# Substitutions in a minibinder against NrdR

The target was the transcriptional repressor NrdR.

Target sequence: MRCPKCGATKSSVIDSRQAEEGNTIRRRRECDECQHRFTTYERVEERTLVVVKKDGTREQFSRDKIFNGIIRSAQKRPVSSDEINMVVNRIEQKLRGRNENEIQSEDIGSLVMEELAELDEITYVRFASVYRSFKDVSELESLLQQITQSSKKKKER

Starting binder sequence: RSEFDRFVKEEDELYLDMLIDLTPEDAKKFLIWYNANKNILSDDELFDAFYQYLKYVYREKNQ

Here is the predicted structure of the unmutated complex.
């Protein structure tokens, strides 16, 4: 590990602690040459997940994109960011458990909808209407009925 | 495809903003109109009316 101050390659670990739920080791190091102290992080290399979009475009899996998509749909809803983080964690675990390096964006959208159906009904219908085209006007009617009925449950559940 | 489907596909962030601004009261008003017209208007016309209503509500609440 090269010292960021002087470039020497010898340093001593003076403290090691687990971080990020045991997935990362945080180490405090001191350079043997200049005594500059610096911190390093060690992580297990995870397999890269690649998302294949409907148009065939490939991009790296991003949990932040899923989180942001859910938080937008949950605006003005009684859904905490902690609950959304737990949803995103479950989705990521399911995707990584498949032993596949490439995943279809449709599969991500379907997993999000499964989770949102249990989390908050309005958040679910908002997300679903953006993610997929309405099949017919009965789905539009259902969306409107769900939004209308939310005023009956406006306080505390 | 109706203009509404094209809008949702191409402007999904704005569409979602419009949905967020749609209150239970706003949705109820449109649903009453929808029920009065669903046997008269085509599906495309009903979706386009919803799109115009979303734009109206959004403009009213941002001005």

All structures and binding effects described here were predicted by computer, not measured.

## Trial 1: p.Phe47Ile

The substitution p.Phe47Ile weakened the modelled interaction relative to the starting design, which served as the reference. In helix 4 of the binder, Phe47 had rested against target residues Phe134, Asp136, Val137 and Leu140. The variant could not be placed reliably, but isoleucine probably covered this largely hydrophobic patch less well than a broad aromatic ring.

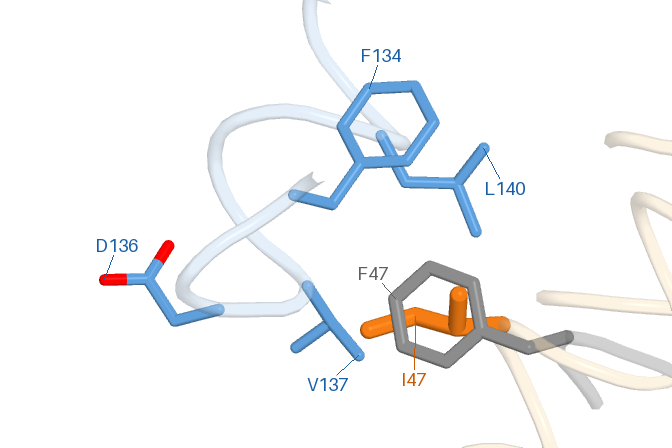
The p.Phe47Ile site, with the old side chain in gray, the new one in orange and target residues Phe134, Asp136, Val137 and Leu140 in blue. Each close-up shows one of several predicted models, with close polar atoms joined by dashes; the text counts only contacts that most of the models share.

## Trial 2: p.Leu16Ile

With p.Leu16Ile, the design was expected to be a weaker binder than the reference. Leu16, in binder helix 2, had touched the target's Arg72, Ser73, Arg126 and Val130, whereas the variant's contacts were uncertain. Isoleucine matches leucine in size but branches closer to the backbone, which suggested that shape mattered here.

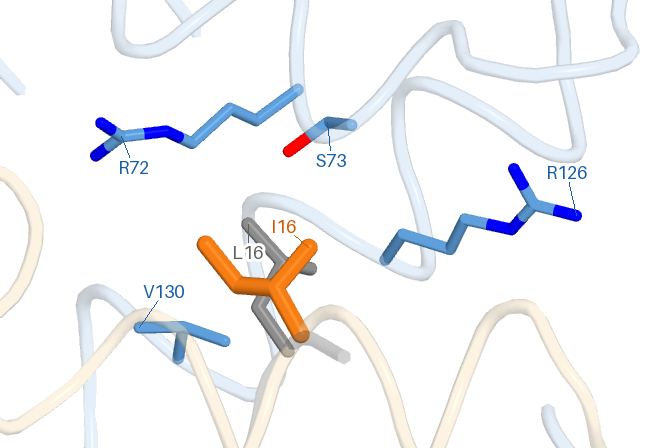
Binder substitution p.Leu16Ile among target residues Arg72, Ser73, Arg126 and Val130.

## Trial 3: p.Leu16Phe

The modelled interaction became far weaker with p.Leu16Phe, and the reference kept its leucine. No dependable binding arrangement emerged for this variant. A rigid, bulky ring may have fitted poorly where leucine had nestled between the target's Arg72 and Val130, so hydrophobicity alone seemed insufficient.

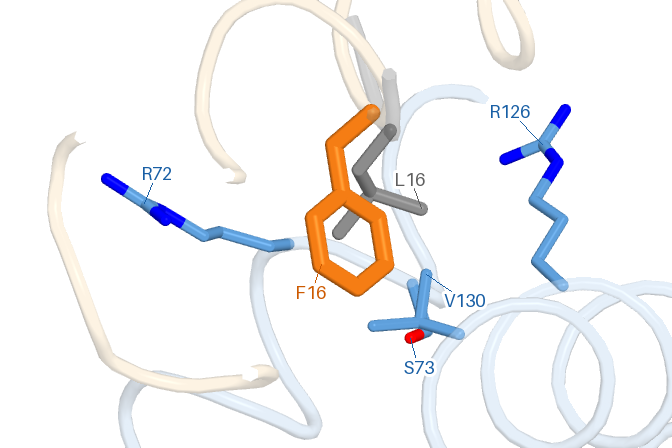
Target residues Arg72, Ser73, Arg126 and Val130 around p.Leu16Phe.

## Trial 4: p.Pro24Leu

By the score, p.Pro24Leu was far inferior to the reference. Pro24, in binder helix 3, had lain against target Thr148, and the leucine variant's position was too uncertain to interpret. Proline is compact and restricts the backbone, and either property may have helped seat this helix.

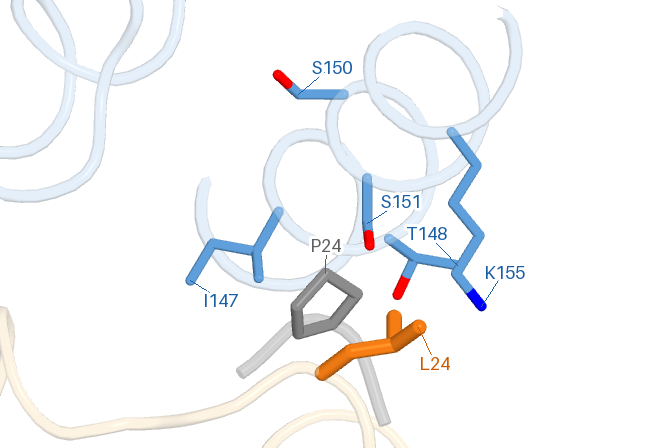
The p.Pro24Leu site with target residues Ile147, Thr148, Ser150 and Ser151.

## Trial 5: p.Ile20Ala

The p.Ile20Ala variant was expected to be a stronger binder and became the reference. In binder helix 2, Ile20 had reached the target's Gln75, Lys76 and Arg126, while alanine touched only Gln75. Elsewhere, binder Asp12 gained contact with target Val130, and binder Asp17 formed a hydrogen bond to Gln75. The binder's Phe4 left target Phe134, and its Glu13 lost a backbone hydrogen bond to target Arg72. A small, helix-favoring residue may have let its neighbors settle more comfortably.

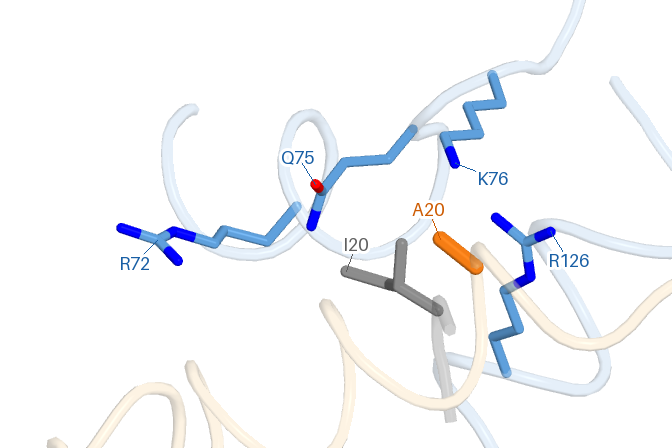
Binder substitution p.Ile20Ala beside target residues Arg72, Gln75, Lys76 and Arg126.

## Trial 6: p.Tyr15Val

Introducing p.Tyr15Val made the modelled interaction much weaker than that of the new reference. Tyr15, in binder helix 2, had hydrogen-bonded to target Ser129 and leaned on both Ser129 and Val130. The variant gave no trustworthy model of the complex, but valine lacks tyrosine's reach and hydroxyl group and probably could fill neither role.

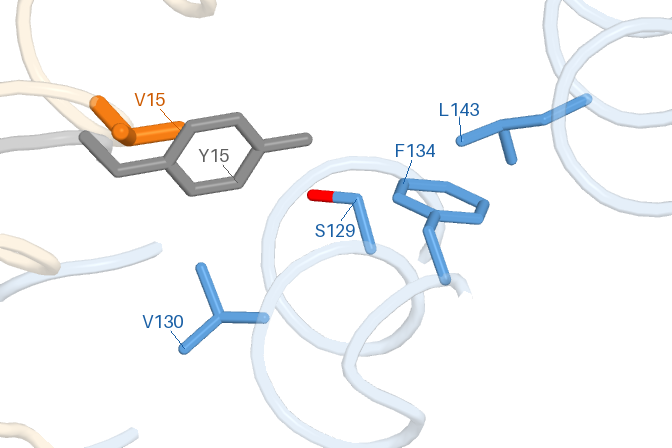
The p.Tyr15Val site with target residues Ser129, Val130, Phe134 and Leu143.

## Trial 7: p.Phe4Trp

The p.Phe4Trp variant was about level with the reference by the score and was not kept. In this comparison, Phe4 of binder helix 1 lay against the target's Ile66, Ser105 and Ile108, and tryptophan retained the isoleucine contacts. This was a different surface from the one Phe4 had met at the start, suggesting that the placement of helix 1 was uncertain.

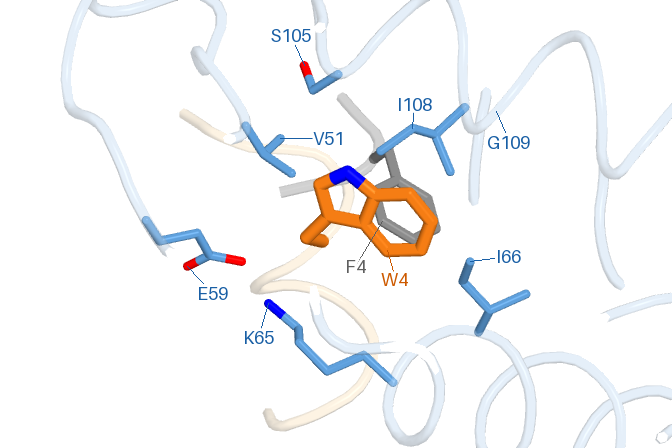
Target residues Ile66, Ser105 and Ile108 near p.Phe4Trp.

## Trial 8: p.Asp17Tyr

A weaker binder was expected from p.Asp17Tyr, so the reference stood. Asp17, in binder helix 2, had formed a salt bridge with target Arg72 and a hydrogen bond with target Gln75. Tyrosine merely rested against Gln75, which apparently did not make up for the lost charge pairing and hydrogen bond.

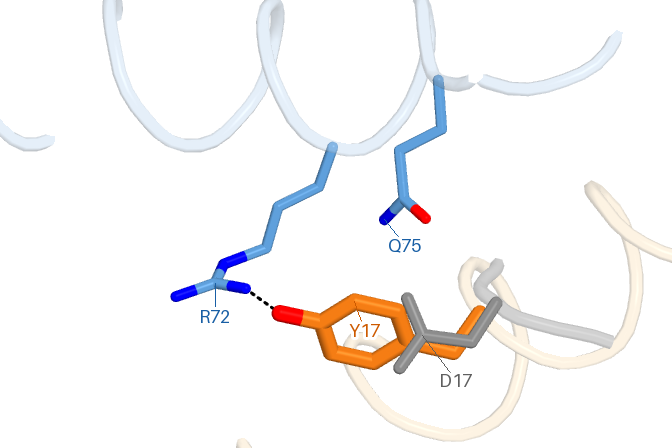
Binder substitution p.Asp17Tyr with target residues Arg72 and Gln75.

## Trial 9: p.Asp5Ile

After p.Asp5Ile, the modelled interaction was essentially unchanged, and the substitution was set aside. Asp5, in binder helix 1, had touched target Lys53 while sitting near the negative charge of target Asp55. Isoleucine made no consistent contact with the target. Removing a repulsion and losing a contact may have cancelled out, or the position may have mattered little.

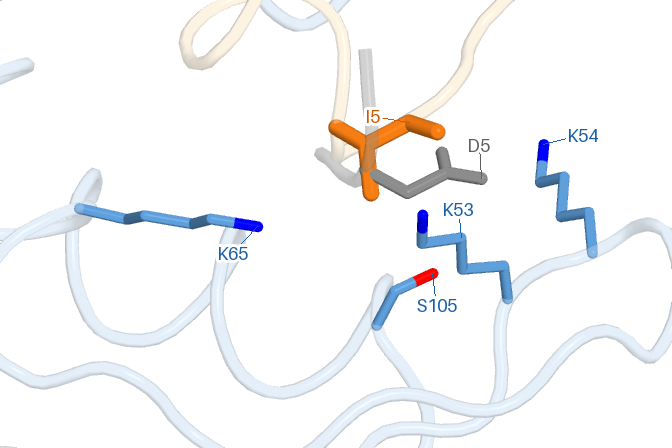
The p.Asp5Ile site with target residues Lys53, Lys54, Lys65 and Ser105.

## Trial 10: p.Leu19Met

The design carrying p.Leu19Met was expected to bind about as well as the reference, which stayed in place. Leu19, in binder helix 2, had contacted target Arg126. Methionine kept that contact and extended to target Leu143, but binder Tyr15 no longer packed against target Ser129. The gain and the loss plausibly offset each other.

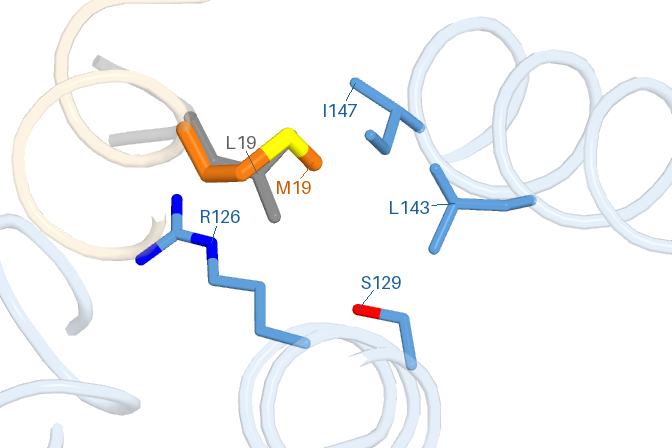
Target residues Arg126, Ser129, Leu143 and Ile147 around p.Leu19Met.

## Trial 11: p.Glu13Gly

With p.Glu13Gly, the modelled interaction became far stronger, and Gly13 joined Ala20 in the reference. Glu13, in binder helix 2, had lain against target Arg72 and formed a salt bridge with it, whereas glycine only grazed that residue. Meanwhile, the binder's Phe4 regained target Phe134, and its Val8 met target Val130.

Giving up a salt bridge and putting glycine in a helix are both usually costly. Here, removing the side chain or freeing the backbone may have allowed helix 1 to lie against a hydrophobic surface, outweighing the local loss.

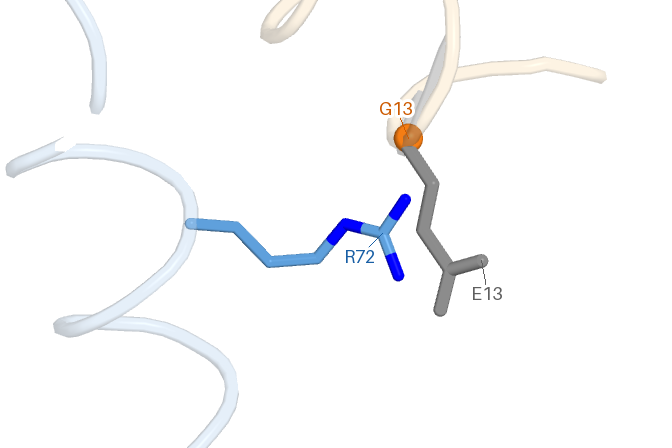
Binder substitution p.Glu13Gly next to target residue Arg72.

## Trial 12: p.Ala20Glu

The p.Ala20Glu variant was far inferior by the score and was dropped. Glutamate kept alanine's contact with target Gln75 and added one with Lys76. However, binder Asp17 lost its hydrogen bond to Gln75, and binder Asp21 lost its salt bridge with Lys76. Together with the earlier isoleucine result, this suggested that larger side chains at position 20 disturbed the surrounding polar contacts, even when their charge complemented the target.

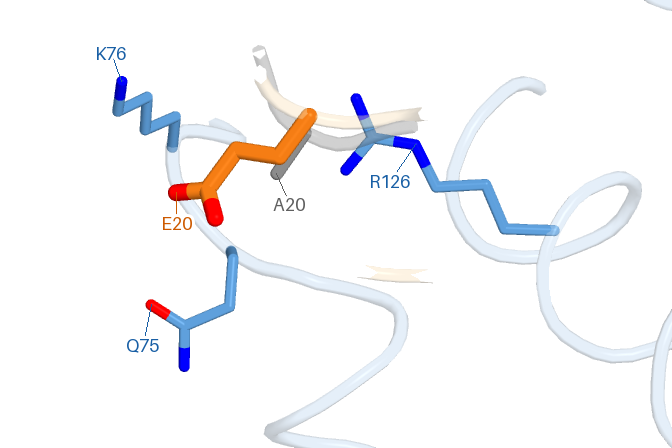
The p.Ala20Glu site with target residues Gln75, Lys76 and Arg126.

## Trial 13: p.Asp12Pro

The substitution p.Asp12Pro was superior by the score and was carried into the reference. Asp12, in binder helix 2, had pressed against target Val130. Proline made only glancing contact there, but binder Leu19 now reached target Leu143. Proline is often tolerated near the start of a helix and may have adjusted this one's position, while also removing a charge from beside a hydrophobic residue. The contacts alone did not settle the cause.

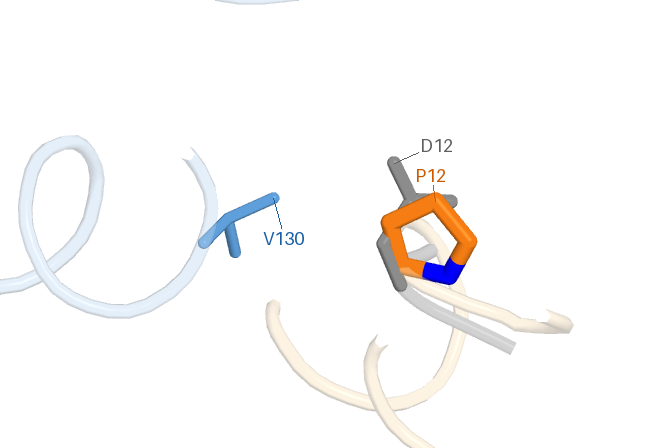
Target residue Val130 beside p.Asp12Pro.

## Trial 14: p.Pro24Tyr

Relative to this reference, p.Pro24Tyr weakened the modelled interaction. Tyrosine met the target's Ile147 and Ser151 instead of Thr148, and binder Lys28 lost both its packing and its backbone hydrogen bond with Thr148. Binder Pro12 gained contact with target Val130, evidently too little to compensate. As with leucine, a bulkier replacement for Pro24 may have unseated helix 3, and the proline was retained.

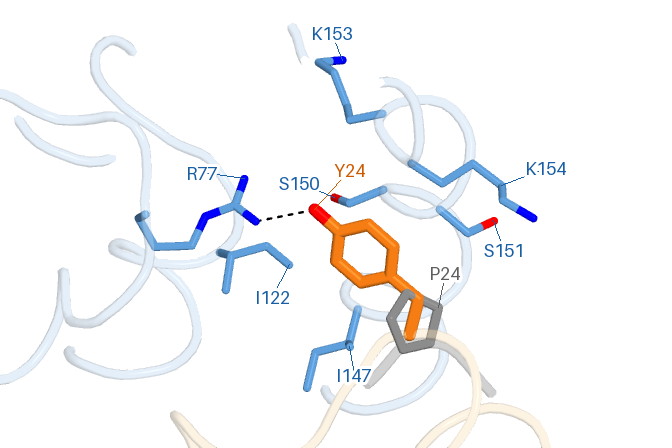
Binder substitution p.Pro24Tyr with target residues including Ile147, Ser150 and Ser151.

## Trial 15: p.Leu16Ser

The p.Leu16Ser variant was expected to be a much weaker binder than the reference. Serine touched only target Arg72, giving up leucine's contacts with Ser73, Arg126 and Val130. Binder Asp17 also lost its salt bridge with Arg72. A small polar side chain probably left the site underfilled and, alongside the isoleucine and phenylalanine results, pointed to a need for leucine's size and shape.

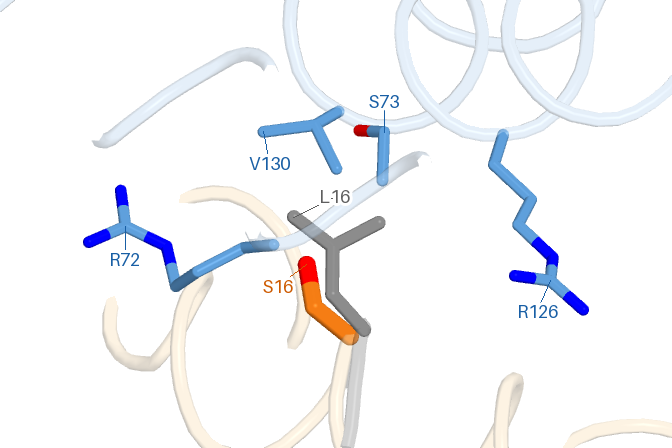
The p.Leu16Ser site with target residues Arg72, Ser73, Arg126 and Val130.

## Trial 16: p.Tyr34Leu

By the score, p.Tyr34Leu was comparable to the reference and was not adopted. Tyr34, in binder helix 3, had contacted the target's Val137 and Glu141. Leucine kept both and added target Leu140, while binder Lys38 formed a salt bridge with Glu141. The contacts did not explain why these additions brought no predicted benefit.

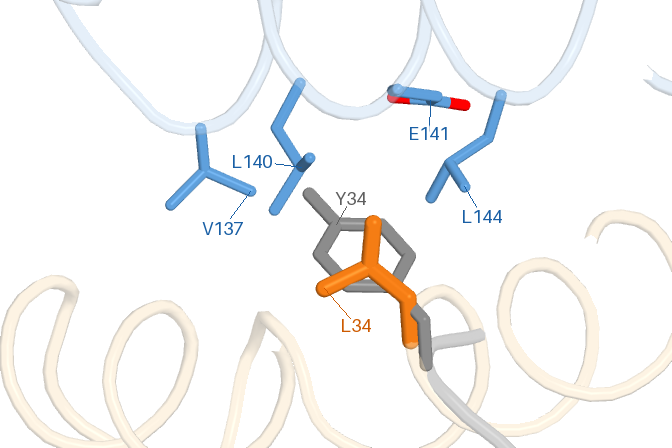
Target residues Val137, Leu140, Glu141 and Leu144 around p.Tyr34Leu.

## The resulting design

The best design overall carried p.Asp12Pro + p.Glu13Gly + p.Ile20Ala. It was expected to be a far stronger binder than the starting design, and its interface was modelled with confidence.

Final binder sequence: RSEFDRFVKEEPGLYLDMLADLTPEDAKKFLIWYNANKNILSDDELFDAFYQYLKYVYREKNQ

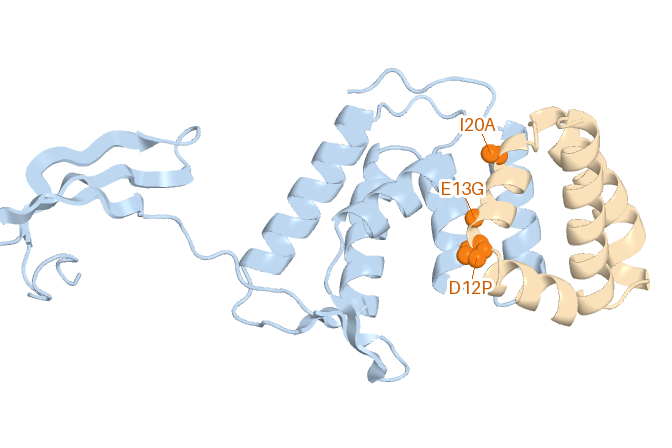
The whole final complex, with the target in pale blue, the binder in pale orange and the substituted residues Pro12, Gly13 and Ala20 as orange spheres.

## What the predictions favored against NrdR

In binder helix 2, the predictions favored leucine at position 16, fitted among the target's Arg72, Ser73, Arg126 and Val130, and tyrosine at 15, hydrogen-bonded to target Ser129. Acidic side chains at binder positions 17 and 21 paired with the target's Arg72 and Lys76, although only position 17 was varied. Around these anchors, less direct contact was preferred: proline at 12, glycine at 13 and alanine at 20 each came with new contacts elsewhere in the binder, including those of Phe4 and Val8 in helix 1.

Binder helices 3 and 4 covered the largely hydrophobic target surface from Phe134 to Thr148. Here the predictions favored an aromatic ring at binder position 47 and proline at 24, with further packing from the untested Phe30, Leu31, Leu46 and Phe50. Binder positions 4, 5, 19 and 34 tolerated the replacements tried, without a clear gain.

The changes to avoid in the binder, according to the predictions, were reshaping Leu16, shrinking Tyr15 or Phe47, trading the charge of Asp17 for an aromatic ring, and adding bulk at positions 20 or 24.